# Side-chain replacements in a minibinder for N5-carboxyaminoimidazole ribonucleotide mutase

The target, N5-carboxyaminoimidazole ribonucleotide mutase: MQAKIGIIMGSDSDLPVMKEAAEILDHFKIEYELTVVSAHRTPKRLNDYAQTAAAKGLKVIIAGAGGAAHLPGMVAAVSNLPVIGVPIKTSKLSGLDSLYSIVQMPPGVPVATVAINGAQNAALLAVQILALNNQDLEQKQQEYRQEMEAKVLKTAAKLEEQGYQNYLERSAKFAD

The starting binder, 64 residues long: SMKEQAEKFDEIMELYVENGDVAELEKKIDELEELYKEDGVDEDEIEAFKEIMAEIVKRVRARQ

Structure prediction before any mutation:
Amino acid sequence: MQAKIGIIMGSDSDLPVMKEAAEILDHFKIEYELTVVSAHRTPKRLNDYAQTAAAKGLKVIIAGAGGAAHLPGMVAAVSNLPVIGVPIKTSKLSGLDSLYSIVQMPPGVPVATVAINGAQNAALLAVQILALNNQDLEQKQQEYRQEMEAKVLKTAAKLEEQGYQNYLERSAKFAD
Amino acid sequence: SMKEQAEKFDEIMELYVENGDVAELEKKIDELEELYKEDGVDEDEIEAFKEIMAEIVKRVRARQ
């Protein structure tokens, strides 16, 4: 099976965020690459990755902008593939600096930018792009949305039935 | 600062898109490289940046 989506980052320190994109693609059973493109003693790796991605069969690149805040813009400059930029909150930075660095692209070098740490939505947007020409994937996408709606309706029904005090006591996400 | 880095990166991309003066493009690239060094950006990331910038300069030269 040939990878259709590339998930890239400048450092493995971004992996805790970027793995969330991989988890979404795993759910949809989409083949992807997950790798680091700024590594010691491989200065050509990013440029080679960006320029060869289309020929390898990739359709979308999801690029994390943590320590390497300009990674999405650099890829977009030399690749013809759609680039989705994920601004990443680091231990020292709020992620607003990363967001600023990737939304300020001039006409001609677009980067589609999601929210800070928004790797799940980056993957979902990549799925939307692939689904334009894939009916099975379009169906899985509709099912995913129905699952999300059903989860909300189930939560609402539980809250309405239990009242807020019982709901808070019974829910693991509010447990001390 | 990350804001200064982003502003200089945007200037480089504008020159690239507009097929601007190559000498000015190279000057802006050098300025951002120095700012990365001053800001403590990892050397591997700076080298990756330089590889992309070399490709951009090559493309601008080829369009003349």

The site combined a largely nonpolar helical surface (target L46, M74, A77 and V78) with loops around target H40 and P106. Binder helix 1 lay across target M74, A77, M105 and P106, helix 2 reached target H70, and helix 3 ran from target H40 to V78. All structures and binding effects were computed, and none was tested experimentally.

Each trial began from the parent sequence, meaning the best design so far.

1. Introduced into the binder, V17->M gave a far lower predicted affinity. The valine, on helix 1, had only grazed target P107 and V109, and the variant could not be placed reliably. A longer side chain may have lacked room beside this loop.

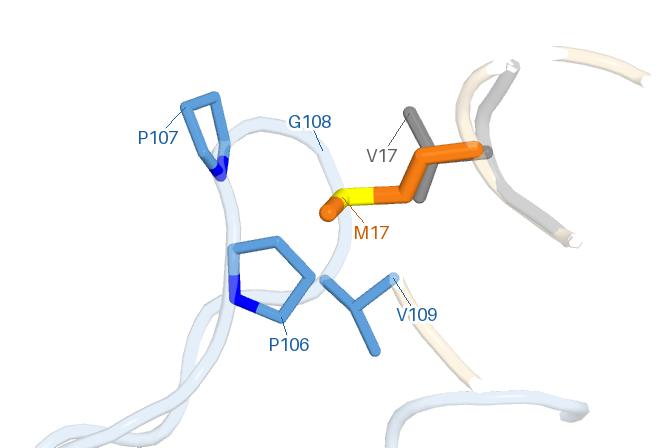
V17->M overlaid on the parent pose near target P107 and V109, with the old side chain gray, the new one orange and target residues blue. Throughout, dashed lines are the polar contacts of just the one model drawn; the text goes by what most predictions agree on, which may be fewer bonds.

2. Predicted binding after R59->Y was far worse than that of the parent sequence. The arginine, on helix 3, had rested against target V78 and hydrogen-bonded to its backbone and to target Q51. No dependable pose emerged with tyrosine, whose rigid ring probably could not reproduce those bonds.

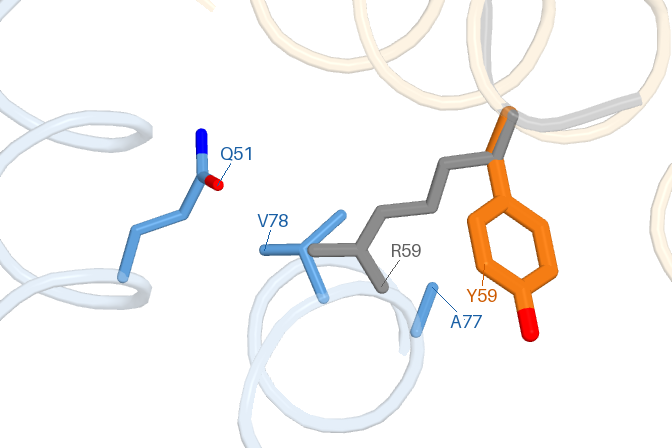
R59->Y overlaid on the parent pose near target Q51 and V78.

3. With D44->E, A48->E, E51->L and I52->Q in place, the binder was predicted to fall far short of the parent sequence. Binder D44 had contacted target A39 and H40, E51 had met target P43 and K44, and A48 and I52 both touched target L46. The new pose was uncertain. Polar groups may have suited that nonpolar patch poorly, but no replacement could be singled out.

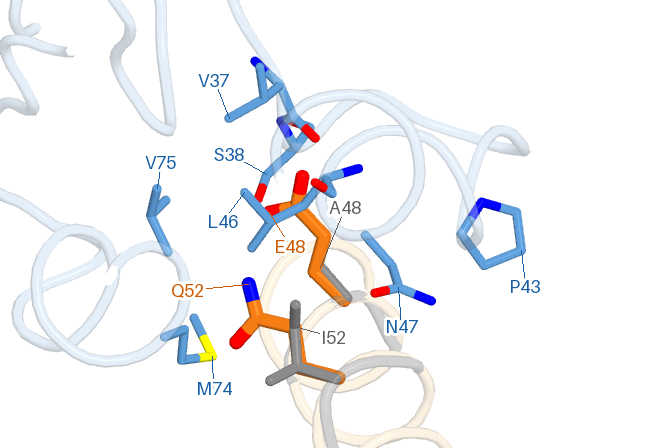
I52->Q and A48->E overlaid on the parent pose near target L46, N47 and M74.

4. Computed against the parent sequence, I52->V was positive for binding and was carried forward. Valine, one carbon smaller, kept the contacts with target L46, N47 and M74 and lost the one with V78. It may have let helix 3 sit more comfortably, though the contacts alone did not explain the gain.

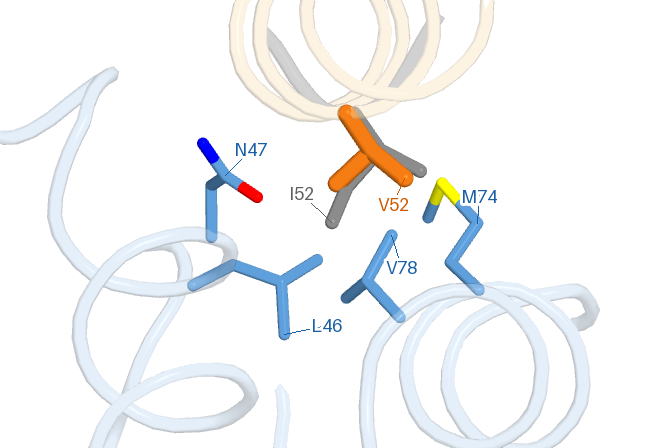
I52->V beside target L46, N47, M74 and V78.

5. The variant with M2->S, F9->M, E14->F and A48->D was expected to bind far worse. In the parent sequence, M2 touched target D97, E14 target P106 and A48 target L46, while F9 spread over target H70, G73, M74 and M105. The variant found no convincing pose. Losing that broad ring or placing a charge beside leucine could have contributed, but the effects were not separated.

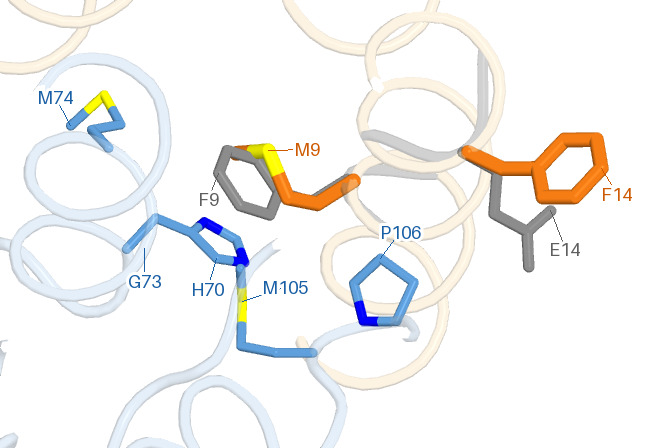
F9->M and E14->F overlaid on the parent pose near target H70, M74, M105 and P106.

6. Modeled binding by the R59->K variant trailed that of the parent sequence. Lysine kept the positive charge but made no lasting contact, giving up the bonds to target Q51 and V78. This suggested that arginine's branched tip, with several hydrogen-bond donors, mattered beyond its charge.

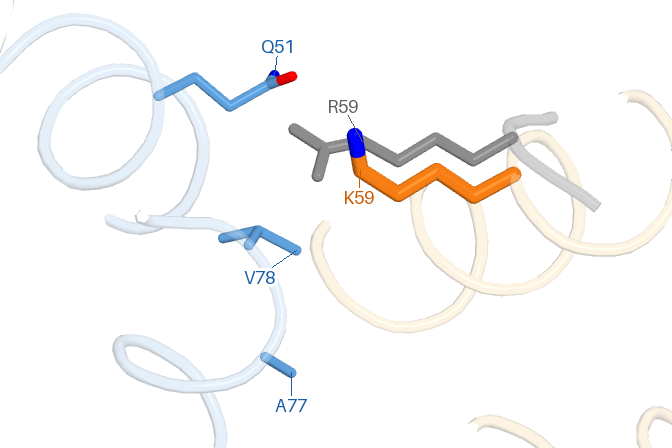
R59->K beside target Q51, A77 and V78.

7. Introducing D44->P left predicted affinity about the same, and the parent sequence stayed. Proline still lay against target A39 and H40, without aspartate's hydrogen bond to the H40 backbone. Binder E45 gained a bond to the backbone of target A68, perhaps compensating.

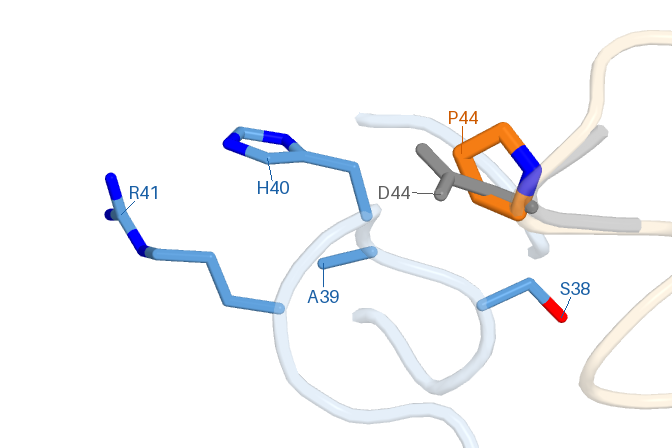
D44->P beside target A39 and H40.

8. Computed binding after A48->L was far worse than that of the parent sequence. Alanine had touched target L46, whereas leucine met target V37, S38 and A39. Some new contacts formed along helix 3, but binder E51, V52 and E55 lost their packing against target P43, N47 and Q51, respectively. The extra bulk seemed to have shifted the helix.

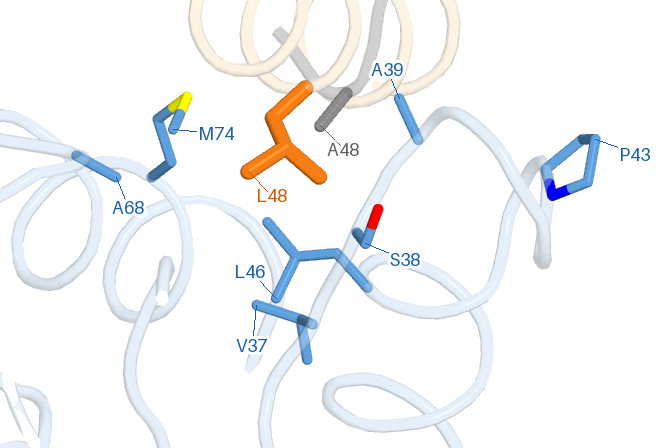
A48->L beside target V37, S38, A39 and L46.

9. With E55->R in place, the binder was predicted to underperform the parent sequence by a wide margin. Glutamate had leaned on target Q51 and V78, and the variant had no trustworthy pose. No salt bridge to the target had been present to lose, so the contacts left the cause unclear.

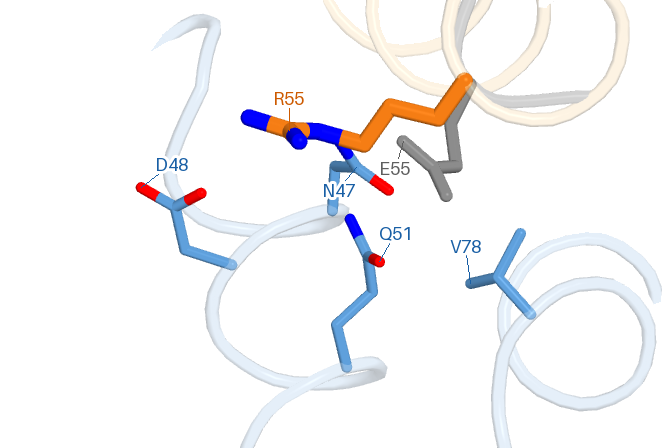
E55->R overlaid on the parent pose near target Q51 and V78.

10. The computed effect of E45->Y on binding was roughly flat, and it was not kept. Glutamate had touched only target A68. Tyrosine also reached target M74 and hydrogen-bonded to the backbone of target H70, a reminder that added contacts need not improve a prediction.

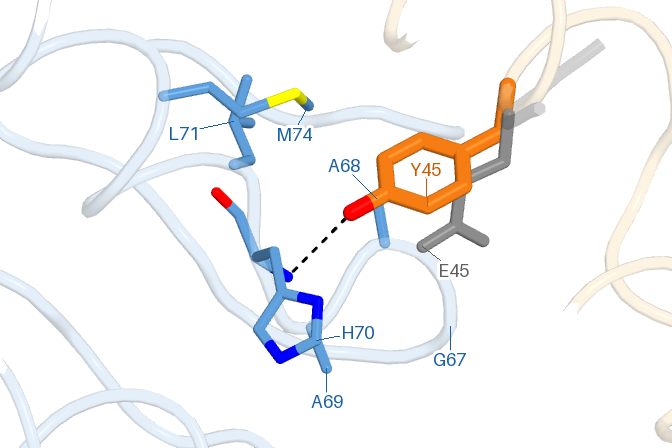
E45->Y beside target A68, H70 and M74.

11. The D10->S variant was expected to bind about as well as the parent sequence, which was retained. On helix 1, aspartate's contact with target P106 gave way to a hydrogen bond from serine to the backbone of target Q104, apparently an even trade.

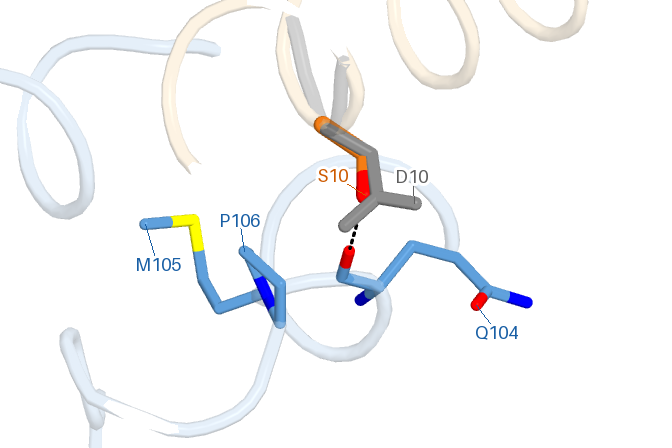
D10->S beside target Q104, M105 and P106.

12. Predicted binding by the variant with D10->Y, M13->N, V52->K and R59->Y lagged far behind that of the parent sequence. The binder took a different pose, with Y10 along target Q104 to P106. Residue 13 left target A77, P106 and V109 and bonded to the backbone at target S101 and Q104. Residue 52 moved from target L46, N47 and M74 to A68, and residue 59 from target Q51 and V78 to N47 and M74. Losing two nonpolar side chains and the arginine together plausibly undid the original fit.

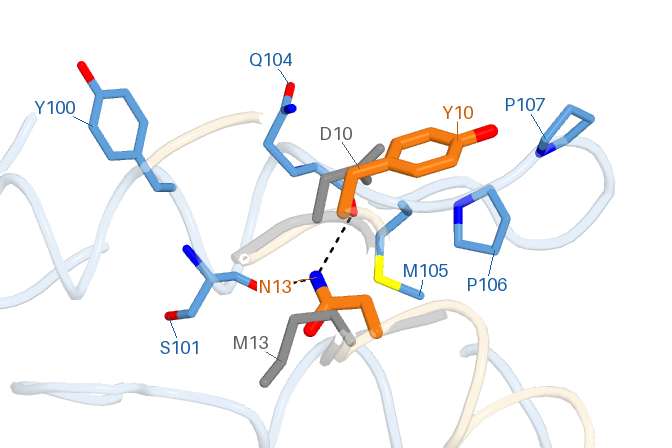
M13->N and D10->Y near target S101, Q104, M105 and P106, with the old binder overlaid on the new pose.

13. Introduced together, Q5->M, Y16->I, Y36->R and E47->M sharply reduced predicted affinity. Binder Q5 and E47 had been marginal, but Y16 had hydrogen-bonded to the backbone of target A77, and Y36 to target H70. The variant's placement was unreliable. The lost tyrosines were the likelier cause, although neither was replaced alone.

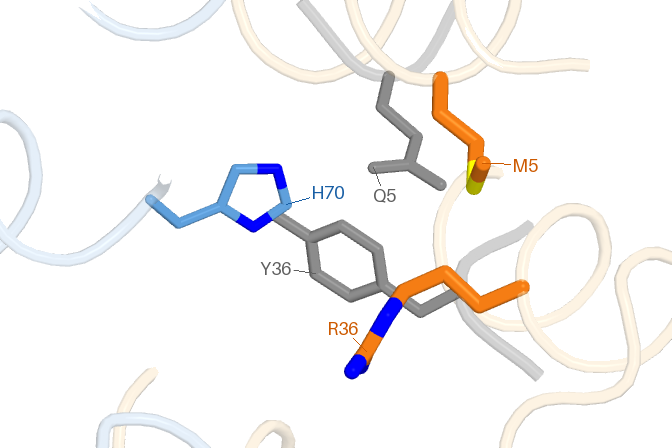
Y36->R and Q5->M beside target H70.

14. Modeled binding after D10->Y alone was better than that of the parent sequence, and the replacement joined I52->V. Where aspartate had touched only target P106, tyrosine covered Q104, M105 and P106, probably giving this loop a broad surface to rest on. Binder E45 also gained a bond to the backbone of target A68. The accompanying replacements in trial 12 had evidently masked a useful one.

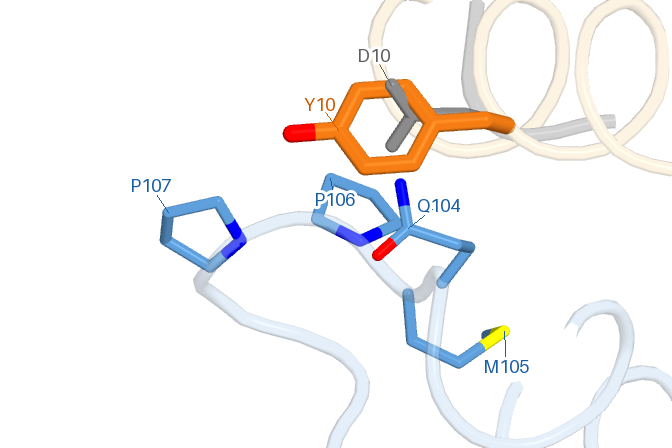
D10->Y beside target Q104, M105 and P106.

15. With V17->T in place, the binder roughly matched the parent sequence in predicted binding, and valine stayed. Both side chains touched target G108. Threonine is close to valine in shape, so the contrast with methionine suggested that size mattered more here than polarity.

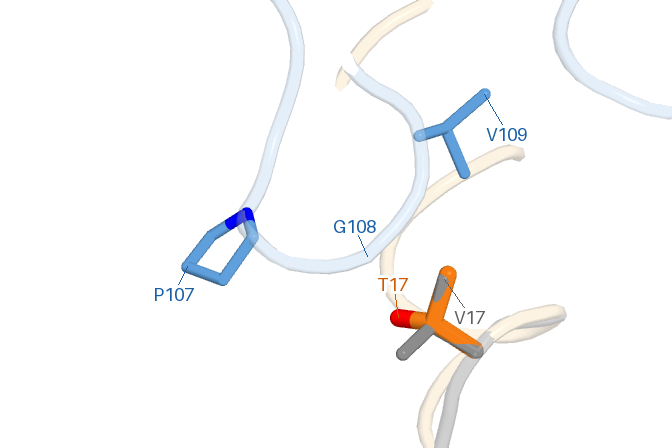
V17->T beside target P107, G108 and V109.

16. Computed together, A6->N, Y10->H, E45->F and E51->Y were positive for binding, and all were kept. Binder A6 had touched target Y100 and S101; asparagine kept the S101 contact and hydrogen-bonded to target H70 and the D97 backbone. Binder H10 traded tyrosine's packing for a bond to the backbone of target Q104. Binder F45 lost the bond to target A68 but nestled against target A68, H70, L71 and M74, while binder Y51 remained on target P43 and K44. Elsewhere, binder V52 reached target V78 and binder K3 left target Y100. The credit belonged to the set, since none of the four was tried alone.

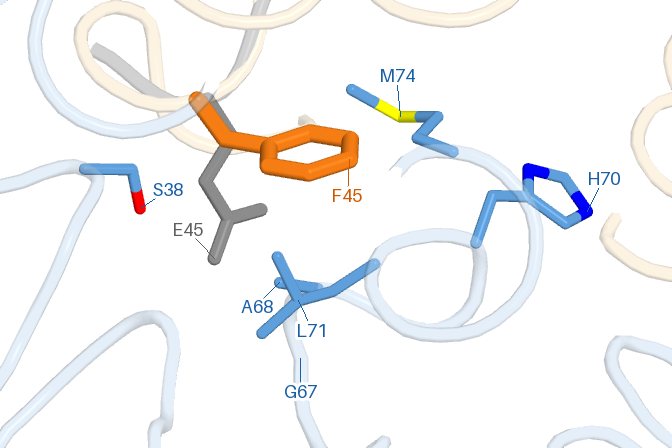
E45->F beside target A68, H70, L71 and M74.

The best design came from trial 16 and was predicted to bind far better than the start, in a well-defined pose. It carried A6->N, D10->H, E45->F, E51->Y and I52->V.

Its sequence: SMKEQNEKFHEIMELYVENGDVAELEKKIDELEELYKEDGVDEDFIEAFKYVMAEIVKRVRARQ

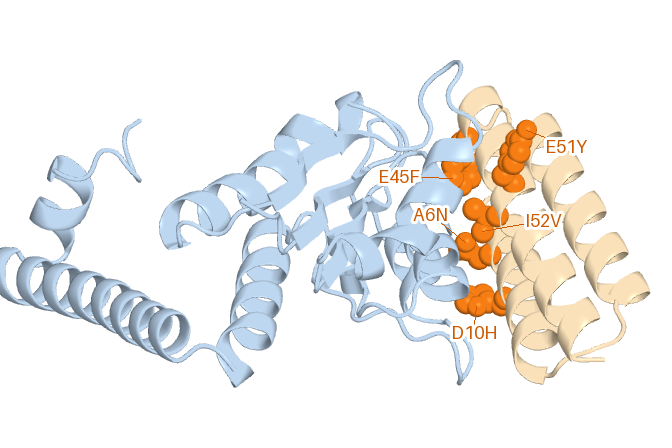
The final complex, with the target pale blue, the binder pale orange and side chains that differ from the start as orange spheres.

Overall, the predictions favored a nonpolar center, with binder F9, M13, F49 and V52 covering target L46, M74, A77 and M105. Around it, binder Y16, Y36 and R59 supplied hydrogen bonds, and neither lysine nor tyrosine could stand in for that arginine. Binder position 10 favored a ring beside the target's Q104 loop: tyrosine on its own, or histidine in combination with N6, F45 and Y51. Binder position 44 tolerated proline, and 45 tolerated tyrosine.

The predictions also favored compact binder side chains in three places: valine or threonine at 17, alanine at 48 and valine at 52. They argued against bulk at 17 or 48 and against exchanging E55 for arginine. Less certainly, because the evidence came from grouped replacements, they argued against putting polar or charged groups at binder positions 13, 48 and 52, or removing the rings at 9, 16 and 36.